Side-chain swaps in a nanobody against polyhydroxyalkanoic acid synthase

The starting design was a nanobody (VHH) modelled against a set of strands and adjoining loops in a Pseudomonadota polyhydroxyalkanoic acid synthase, of which the sequence used may be a single domain.

Target sequence: MAGFRVSKPYTMPVEELREAAQGLAATLEQQHGVKARWQGDSVRIKGAGVDGELSFEGGVVDVSVRLGLLASAFKGVLENEVRRYLDEYIT

Starting nanobody: QVQLVESGGGLVQAGGSLRLSCAASGFTVSLNVMYWYRQAPGKEREWVAAIIPGDGATRYADSVKGRFTISRDNAKNTVYLQMNSLKPEDTAVYYCNVKVYPDGSESEDYWGQGTQVTVSA

All complexes were predicted, and effects on binding were inferred from their computed interface scores rather than measured. Numbering ran sequentially along each chain, without an antibody scheme.

In the binder's CDR1, Asn32 hydrogen-bonded to target Arg5, and Val33 rested on target Val60 and Asp62. Binder Tyr35 and framework Trp47 met the target loop around Gly58. In CDR2, Ile52, Ala57 and Arg59 gathered around target Pro9. CDR3 laid Tyr101 across target Arg5, Glu53 and Ser64, made backbone hydrogen bonds to the target strand from Ser64 to Arg66, and formed salt bridges from Lys99 and Glu106 to target Glu57 and Arg44, respectively.

Trial 1 was Y35R in CDR1, where the tyrosine lay against target Gly58. The variant scored above the starting design and became the best design so far. Arg35 lay along target Glu57 and Gly58 and hydrogen-bonded to their backbone, suggesting that a long, positive donor suited this acidic loop. Elsewhere, binder Asp103 exchanged its backbone hydrogen bond to target Arg66 for a salt bridge, and binder Asp109 came near the like-charged target Glu57.

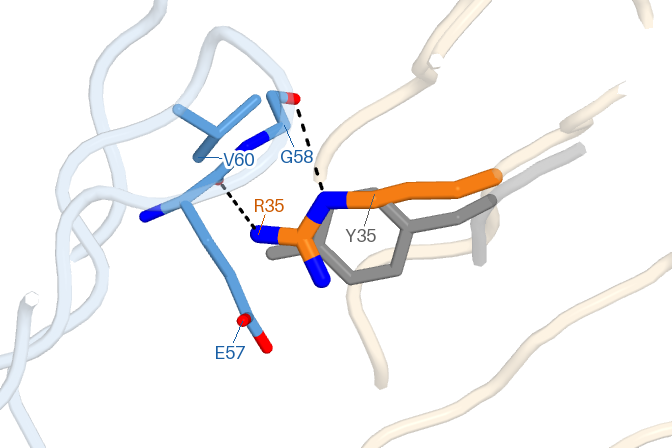
Y35R beside target Glu57, Gly58 and Val60, with the old side chain in gray, the new one in orange and target residues in blue. Throughout, dashed lines are the polar contacts of just the one model drawn; the text counts only contacts that most of the models share.

Trial 2 made the CDR1 swap N32Y, at an asparagine that now only grazed target Arg5. It ranked far worse than the best design so far. The binder could not be placed reliably, so no contacts could explain the drop, though the ring may have been too large for the site.

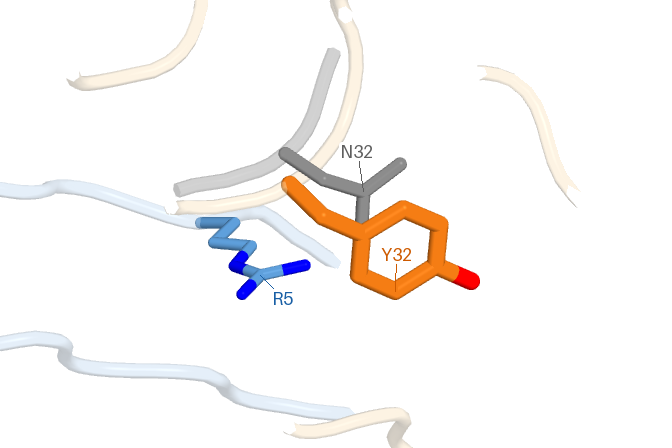
N32Y shown with target Arg5.

In trial 3, Y101D replaced the CDR3 ring that covered target Arg5, Glu53 and Ser64. The modelled interface deteriorated sharply. Asp101 only brushed target Arg44 and Arg66, and the salt bridges from binder Lys99 and Asp103 disappeared, although binder Leu31 gained a backbone hydrogen bond to target Arg5. A short acid probably could not replace the ring's broad surface, especially beside a target glutamate.

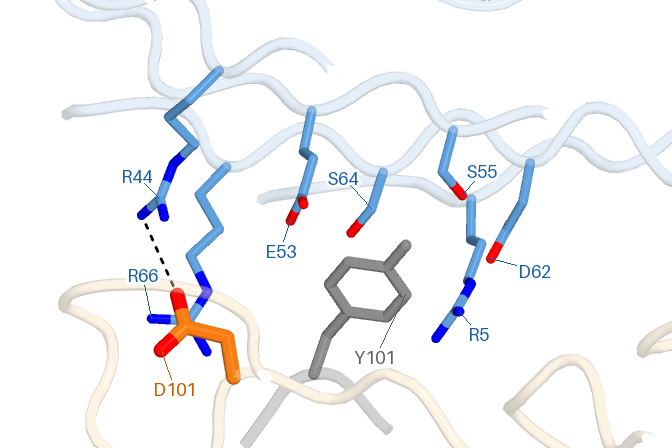
Y101D among target residues including Arg5, Arg44, Glu53, Ser64 and Arg66.

Trial 4, S107F, changed a CDR3 serine that hydrogen-bonded to target Glu53. The result was far inferior by the score. Phe107 settled on target Arg5, Glu53 and Ser64, the patch used by binder Tyr101, which shifted from target Arg5 toward Arg66. Binder Lys99 lost its salt bridge to target Glu57, and binder Arg35 its packing there. The two rings seemed to compete for one surface.

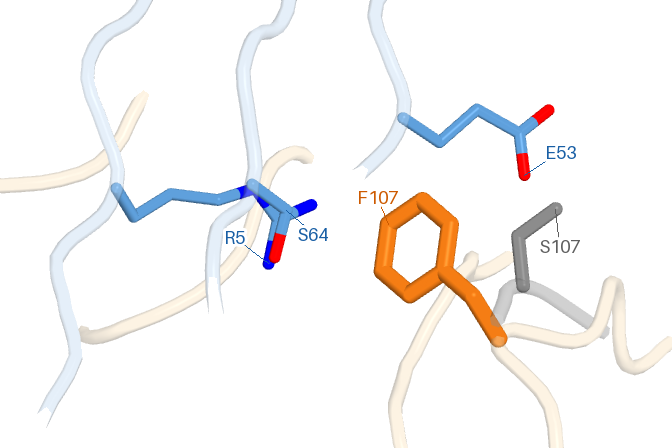
S107F with target Arg5, Glu53 and Ser64.

Trial 5 introduced G104L in CDR3, where the glycine made a backbone hydrogen bond to target Ser64. The modelled interface improved, and the swap was carried forward with Y35R. Leu104 kept that bond and reached target Met1, Gly3 and Arg66, while binder Ser105 also came against Arg66. The leucine probably helped here by covering surface that glycine had left open.

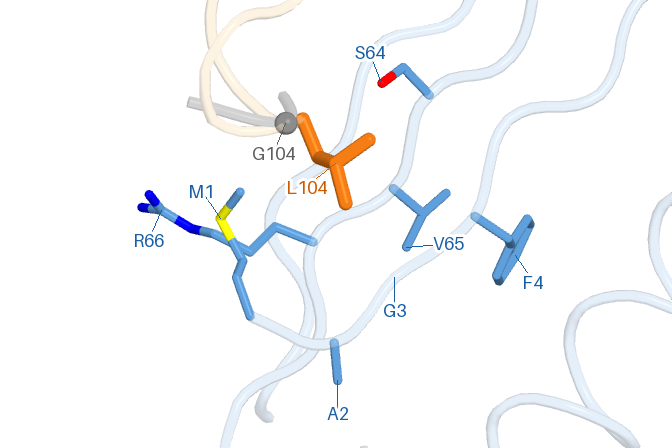
G104L near target residues Met1 to Phe4 and Ser64 to Arg66.

Trial 6 was V33I, at the CDR1 valine resting on target Val60 and Asp62. It scored about level with the best design so far and was not kept. Ile33 held both contacts and added target Ser7, but binder Ile52 lost Ser7 and binder Ala57 left target Pro9. The extra carbon appeared merely to redistribute the packing.

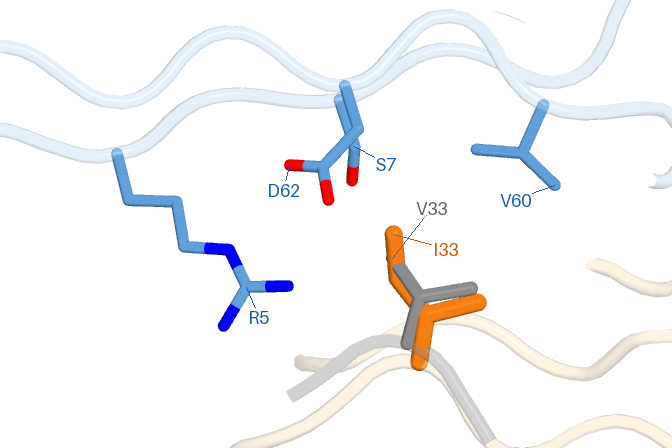
V33I with target Arg5, Ser7, Val60 and Asp62.

Trial 7 combined N32W+V33K in CDR1. The asparagine had hydrogen-bonded to target Arg5, and the valine had touched target Val60 and Asp62. The pair scored far below the best design so far and gave no trustworthy pose. Bulk at position 32 would fit the N32Y result, but a charge in the valine's packed site could also have hurt, and the effects could not be separated.

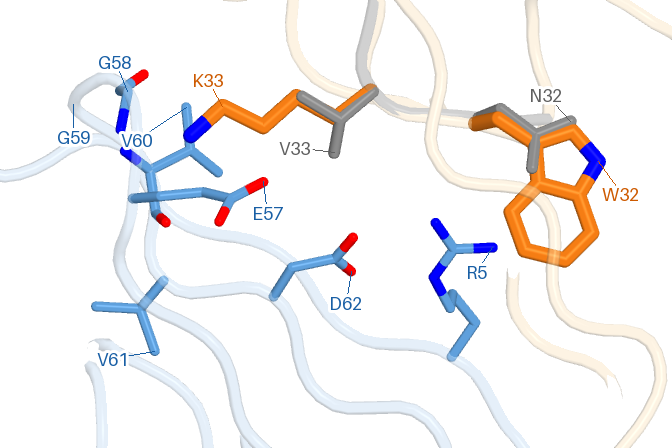
N32W+V33K laid onto the earlier design's pose, with target Arg5 and Glu57 to Asp62.

In trial 8, E106Q removed the charge from a CDR3 glutamate that by then scarcely reached target Arg44. The ranking was essentially unchanged, and the glutamate stayed. Gln106 made the same marginal contact, suggesting that this charge pair contributed little.

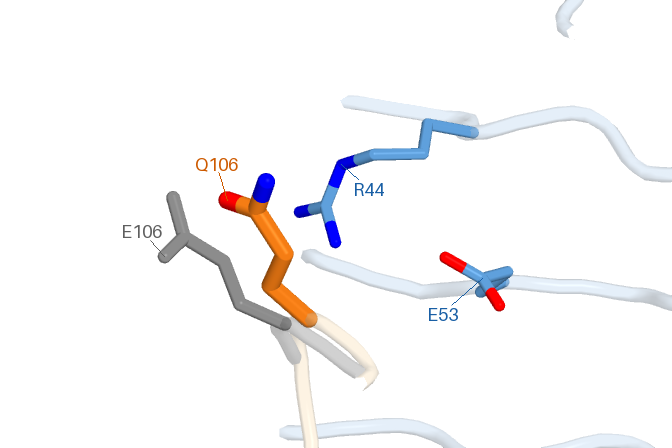
E106Q shown with target Arg44 and Glu53.

Trial 9 joined two CDR3 swaps, S105A+D109S. The serine lay against target Asp51 and Arg66, and the aspartate sat close to target Glu57. The variant was superior by the score, and both swaps entered the best design so far. Ala105 kept the serine's contacts, whereas Ser109 had no lasting contact with the target. Relief of repulsion between the two acids was a plausible reason, but neither swap was tested alone.

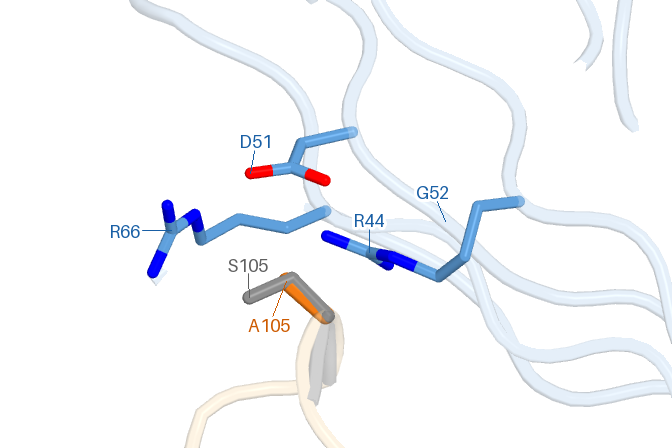
The S105A swap with target Arg44, Asp51, Gly52 and Arg66.

Trial 10 made S107D, at a serine now in only faint contact with target Glu53. The design ranked far worse, and its pose was too uncertain to read. Placing an acid next to that glutamate may have caused repulsion.

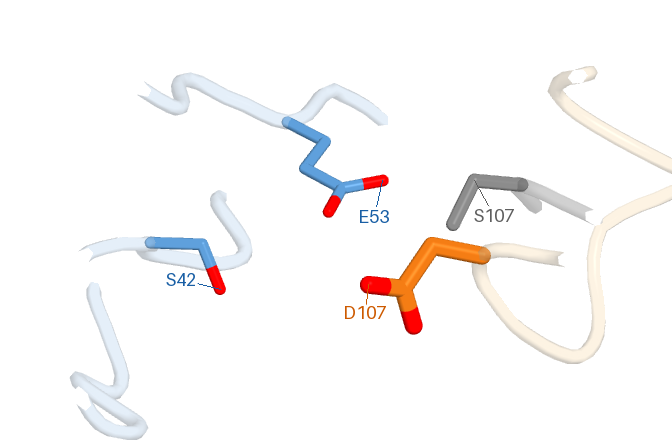
S107D with target Ser42 and Glu53.

Trial 11, I52G, removed the CDR2 side chain that lay over target Ser7, Pro9 and Val60. The modelled interface deteriorated greatly. Gly52 held no consistent target contact, and binder Lys99 picked up a hydrogen bond to target Ser42, outside the original site. Lost packing, a more flexible backbone or both could have been responsible.

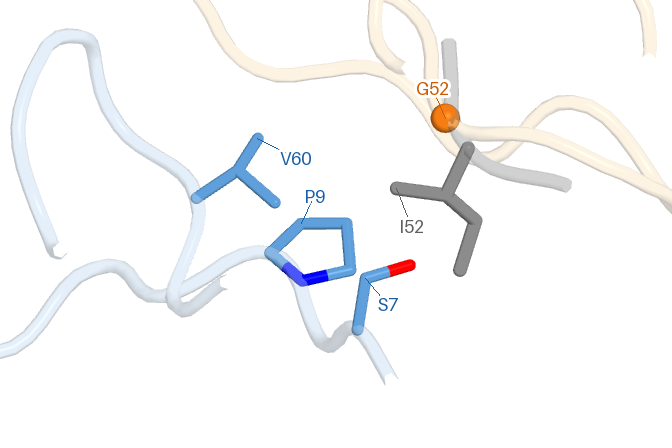
I52G facing target Ser7, Pro9 and Val60.

Trial 12 reversed a charge with R35D, where the arginine hydrogen-bonded to the backbone of target Glu57 and Gly58. It scored far below the best design so far, and no dependable complex emerged. Aspartate lacked the arginine's reach and side-chain donors, and was probably repelled by the acidic loop.

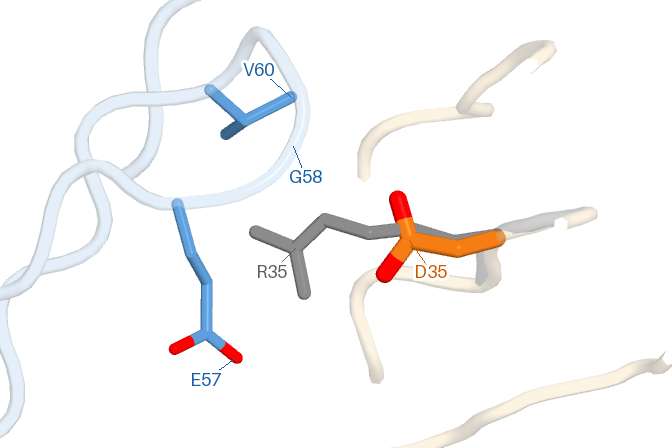
R35D laid onto the earlier design's pose, beside target Glu57, Gly58 and Val60.

Trial 13, L104G+A105S, restored two starting residues. The leucine had touched target Gly3 and Arg66 and made a backbone hydrogen bond to Ser64, while the alanine had touched target Asp51 and Arg66. The variant ranked about the same and was not adopted. Gly104 had no stable target contact, and Ser105 made a backbone hydrogen bond to target Arg44. Binder Tyr101 moved its hydrogen bond from target Glu53 to Asp62, and binder Lys99 bonded to target Ser42. CDR3 seemed to have found a comparable alternative arrangement, so the leucine's earlier advantage may have depended on its neighbours.

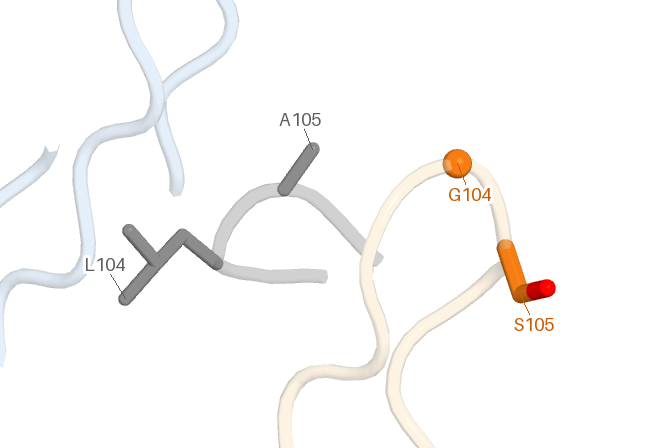
L104G+A105S with the old binder laid onto the new pose, and no target residue near enough to draw.

Trial 14 was Y101S+D103Y. The tyrosine covered target Arg5, Glu53 and Ser64 and hydrogen-bonded to Glu53, while the aspartate formed a salt bridge with target Arg66. By the score, the pair was greatly inferior. Ser101 still bonded to target Glu53, and Tyr103 lay on target Met1 and Arg66, but binder Leu104 lost its contacts. Binder Glu106 found a salt bridge with target Arg37. Losing the ring at 101 or the charge at 103 could each have unsettled the loop.

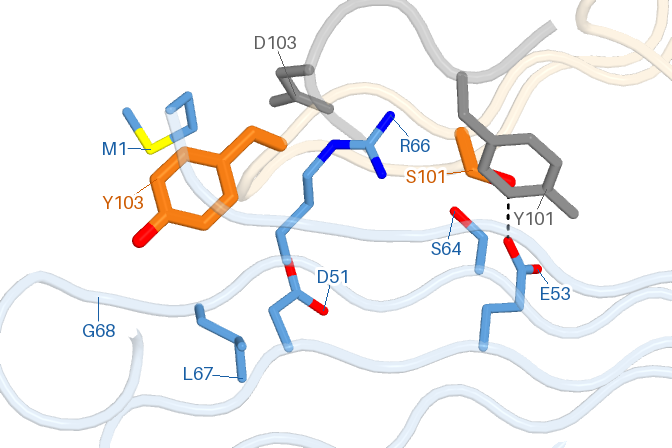
Y101S+D103Y among target residues including Met1, Glu53, Ser64 and Arg66.

In trial 15, S107N put an amide in place of the serine that skimmed target Glu53. It ranked far worse than the best design so far. Asn107 pressed against Glu53 and hydrogen-bonded to it, while binder Tyr101 lost both of those interactions. Binder Arg35 also lost its packing on target Gly58, and binder Pro102 gained a backbone hydrogen bond to target Arg66. As with phenylalanine, a larger residue at 107 apparently made its contacts at the tyrosine's expense.

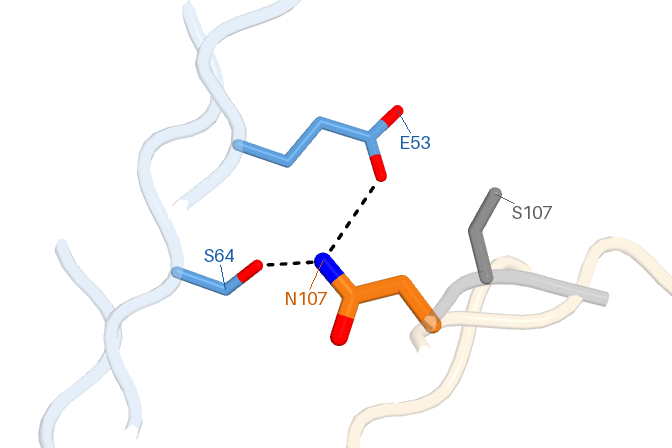
S107N next to target Glu53 and Ser64.

Trial 16, R35T, shortened the side chain that ran along target Glu57 and Gly58. The variant scored below the best design so far. Thr35 made no persistent target contact, most likely because it was too short to reach the loop.

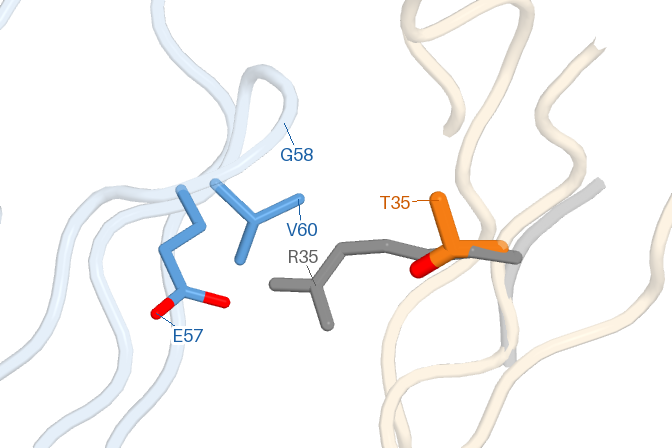
R35T with target Glu57, Gly58 and Val60.

Trial 17 used R35Y to return the starting tyrosine in place of the arginine bonded to target Glu57 and Gly58. The score hardly moved, and the arginine was retained. Tyr35 leaned on target Gly58, and binder Arg59 gained contact with target Gly59. The advantage seen for arginine in trial 1 did not recur in this background, for reasons the contacts left unclear. Both residues reached the loop, which may have mattered more than positive charge.

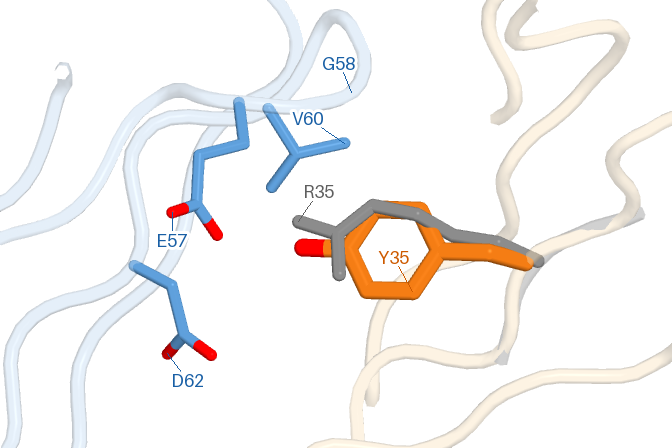
R35Y beside target Glu57, Gly58, Val60 and Asp62.

Trial 18 was I52S, at the isoleucine covering target Ser7, Pro9 and Val60. It ranked on a par with the best design so far and was not carried forward. Ser52 only brushed target Pro9 and Val60, but binder Pro53 took over target Ser7, binder Arg59 met target Gly59, and binder Arg35 hydrogen-bonded to the backbone of target Val60. These neighbours probably compensated, which suggested that glycine's penalty involved more than lost hydrophobic bulk.

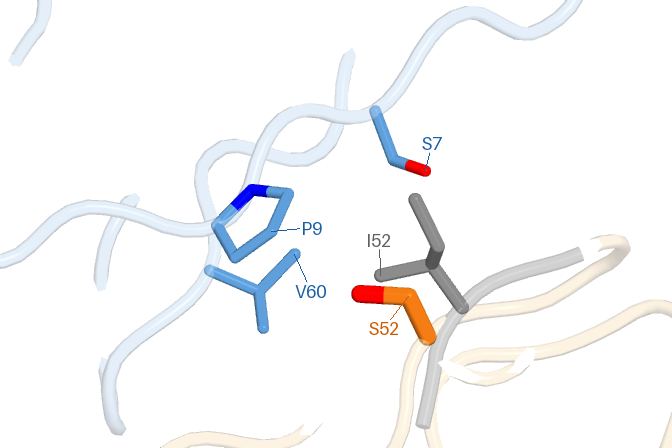
I52S facing target Ser7, Pro9 and Val60.

Trial 19, Y101N, exchanged the ring on target Arg5, Glu53 and Ser64 for a small neutral amide. The modelled interface deteriorated severely. Asn101 made only glancing contact with target Arg66. Binder Leu104 lost target Gly3 and its backbone bond to Ser64, and binder Ala105 left target Asp51. Since a neutral residue also fared badly here, loss of the ring explained the results at 101 better than added charge did.

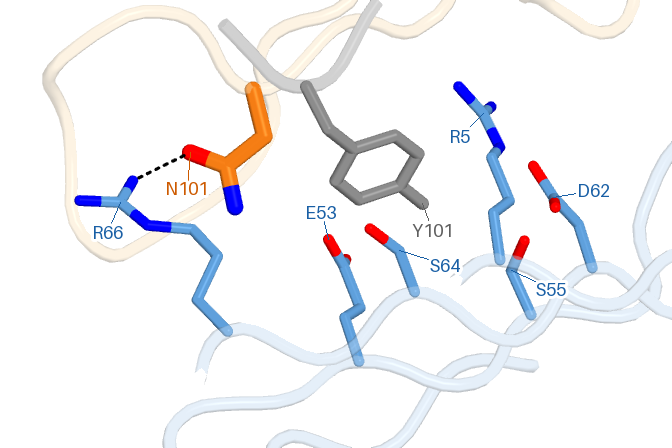
Y101N among target Arg5, Glu53, Ser55, Asp62, Ser64 and Arg66.

The best design overall came from trial 9 and carried Y35R+G104L+S105A+D109S. It ranked far better than the start, and its interface was predicted with confidence.

Final nanobody: QVQLVESGGGLVQAGGSLRLSCAASGFTVSLNVMRWYRQAPGKEREWVAAIIPGDGATRYADSVKGRFTISRDNAKNTVYLQMNSLKPEDTAVYYCNVKVYPDLAESESYWGQGTQVTVSA

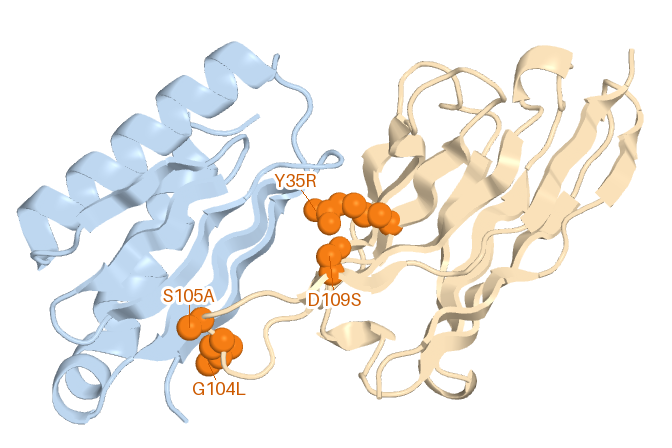
The whole final complex, with the target in pale blue, the binder in pale orange and the side chains that differ from the start as orange spheres.

Against this target, the predictions favored a tyrosine at binder position 101, spread over target Arg5, Glu53 and Ser64, together with a small serine at 107 that left it room. Around them, binder Lys99 paired with target Glu53 and Glu57, and binder Asp103 with target Arg66, though neither was swapped alone. Binder Leu104 and Ala105 added packing near target Arg66, but a glycine and serine pair scored similarly once 109 was serine. A neutral residue at 109 plausibly suited the nearby target Glu57, while the charge at 106 mattered little.

In the binder's other loops, the predictions favored a side chain at 35 long enough to reach target Gly58, either arginine or tyrosine, with valine or isoleucine at 33 over target Val60 and asparagine at 32 by target Arg5. Position 52 accepted isoleucine or serine near target Pro9. They disfavored large aromatics at 32, short or acidic residues at 35, glycine at 52, small replacements for Tyr101, and every enlargement tried at 107, even those that made new contacts of their own.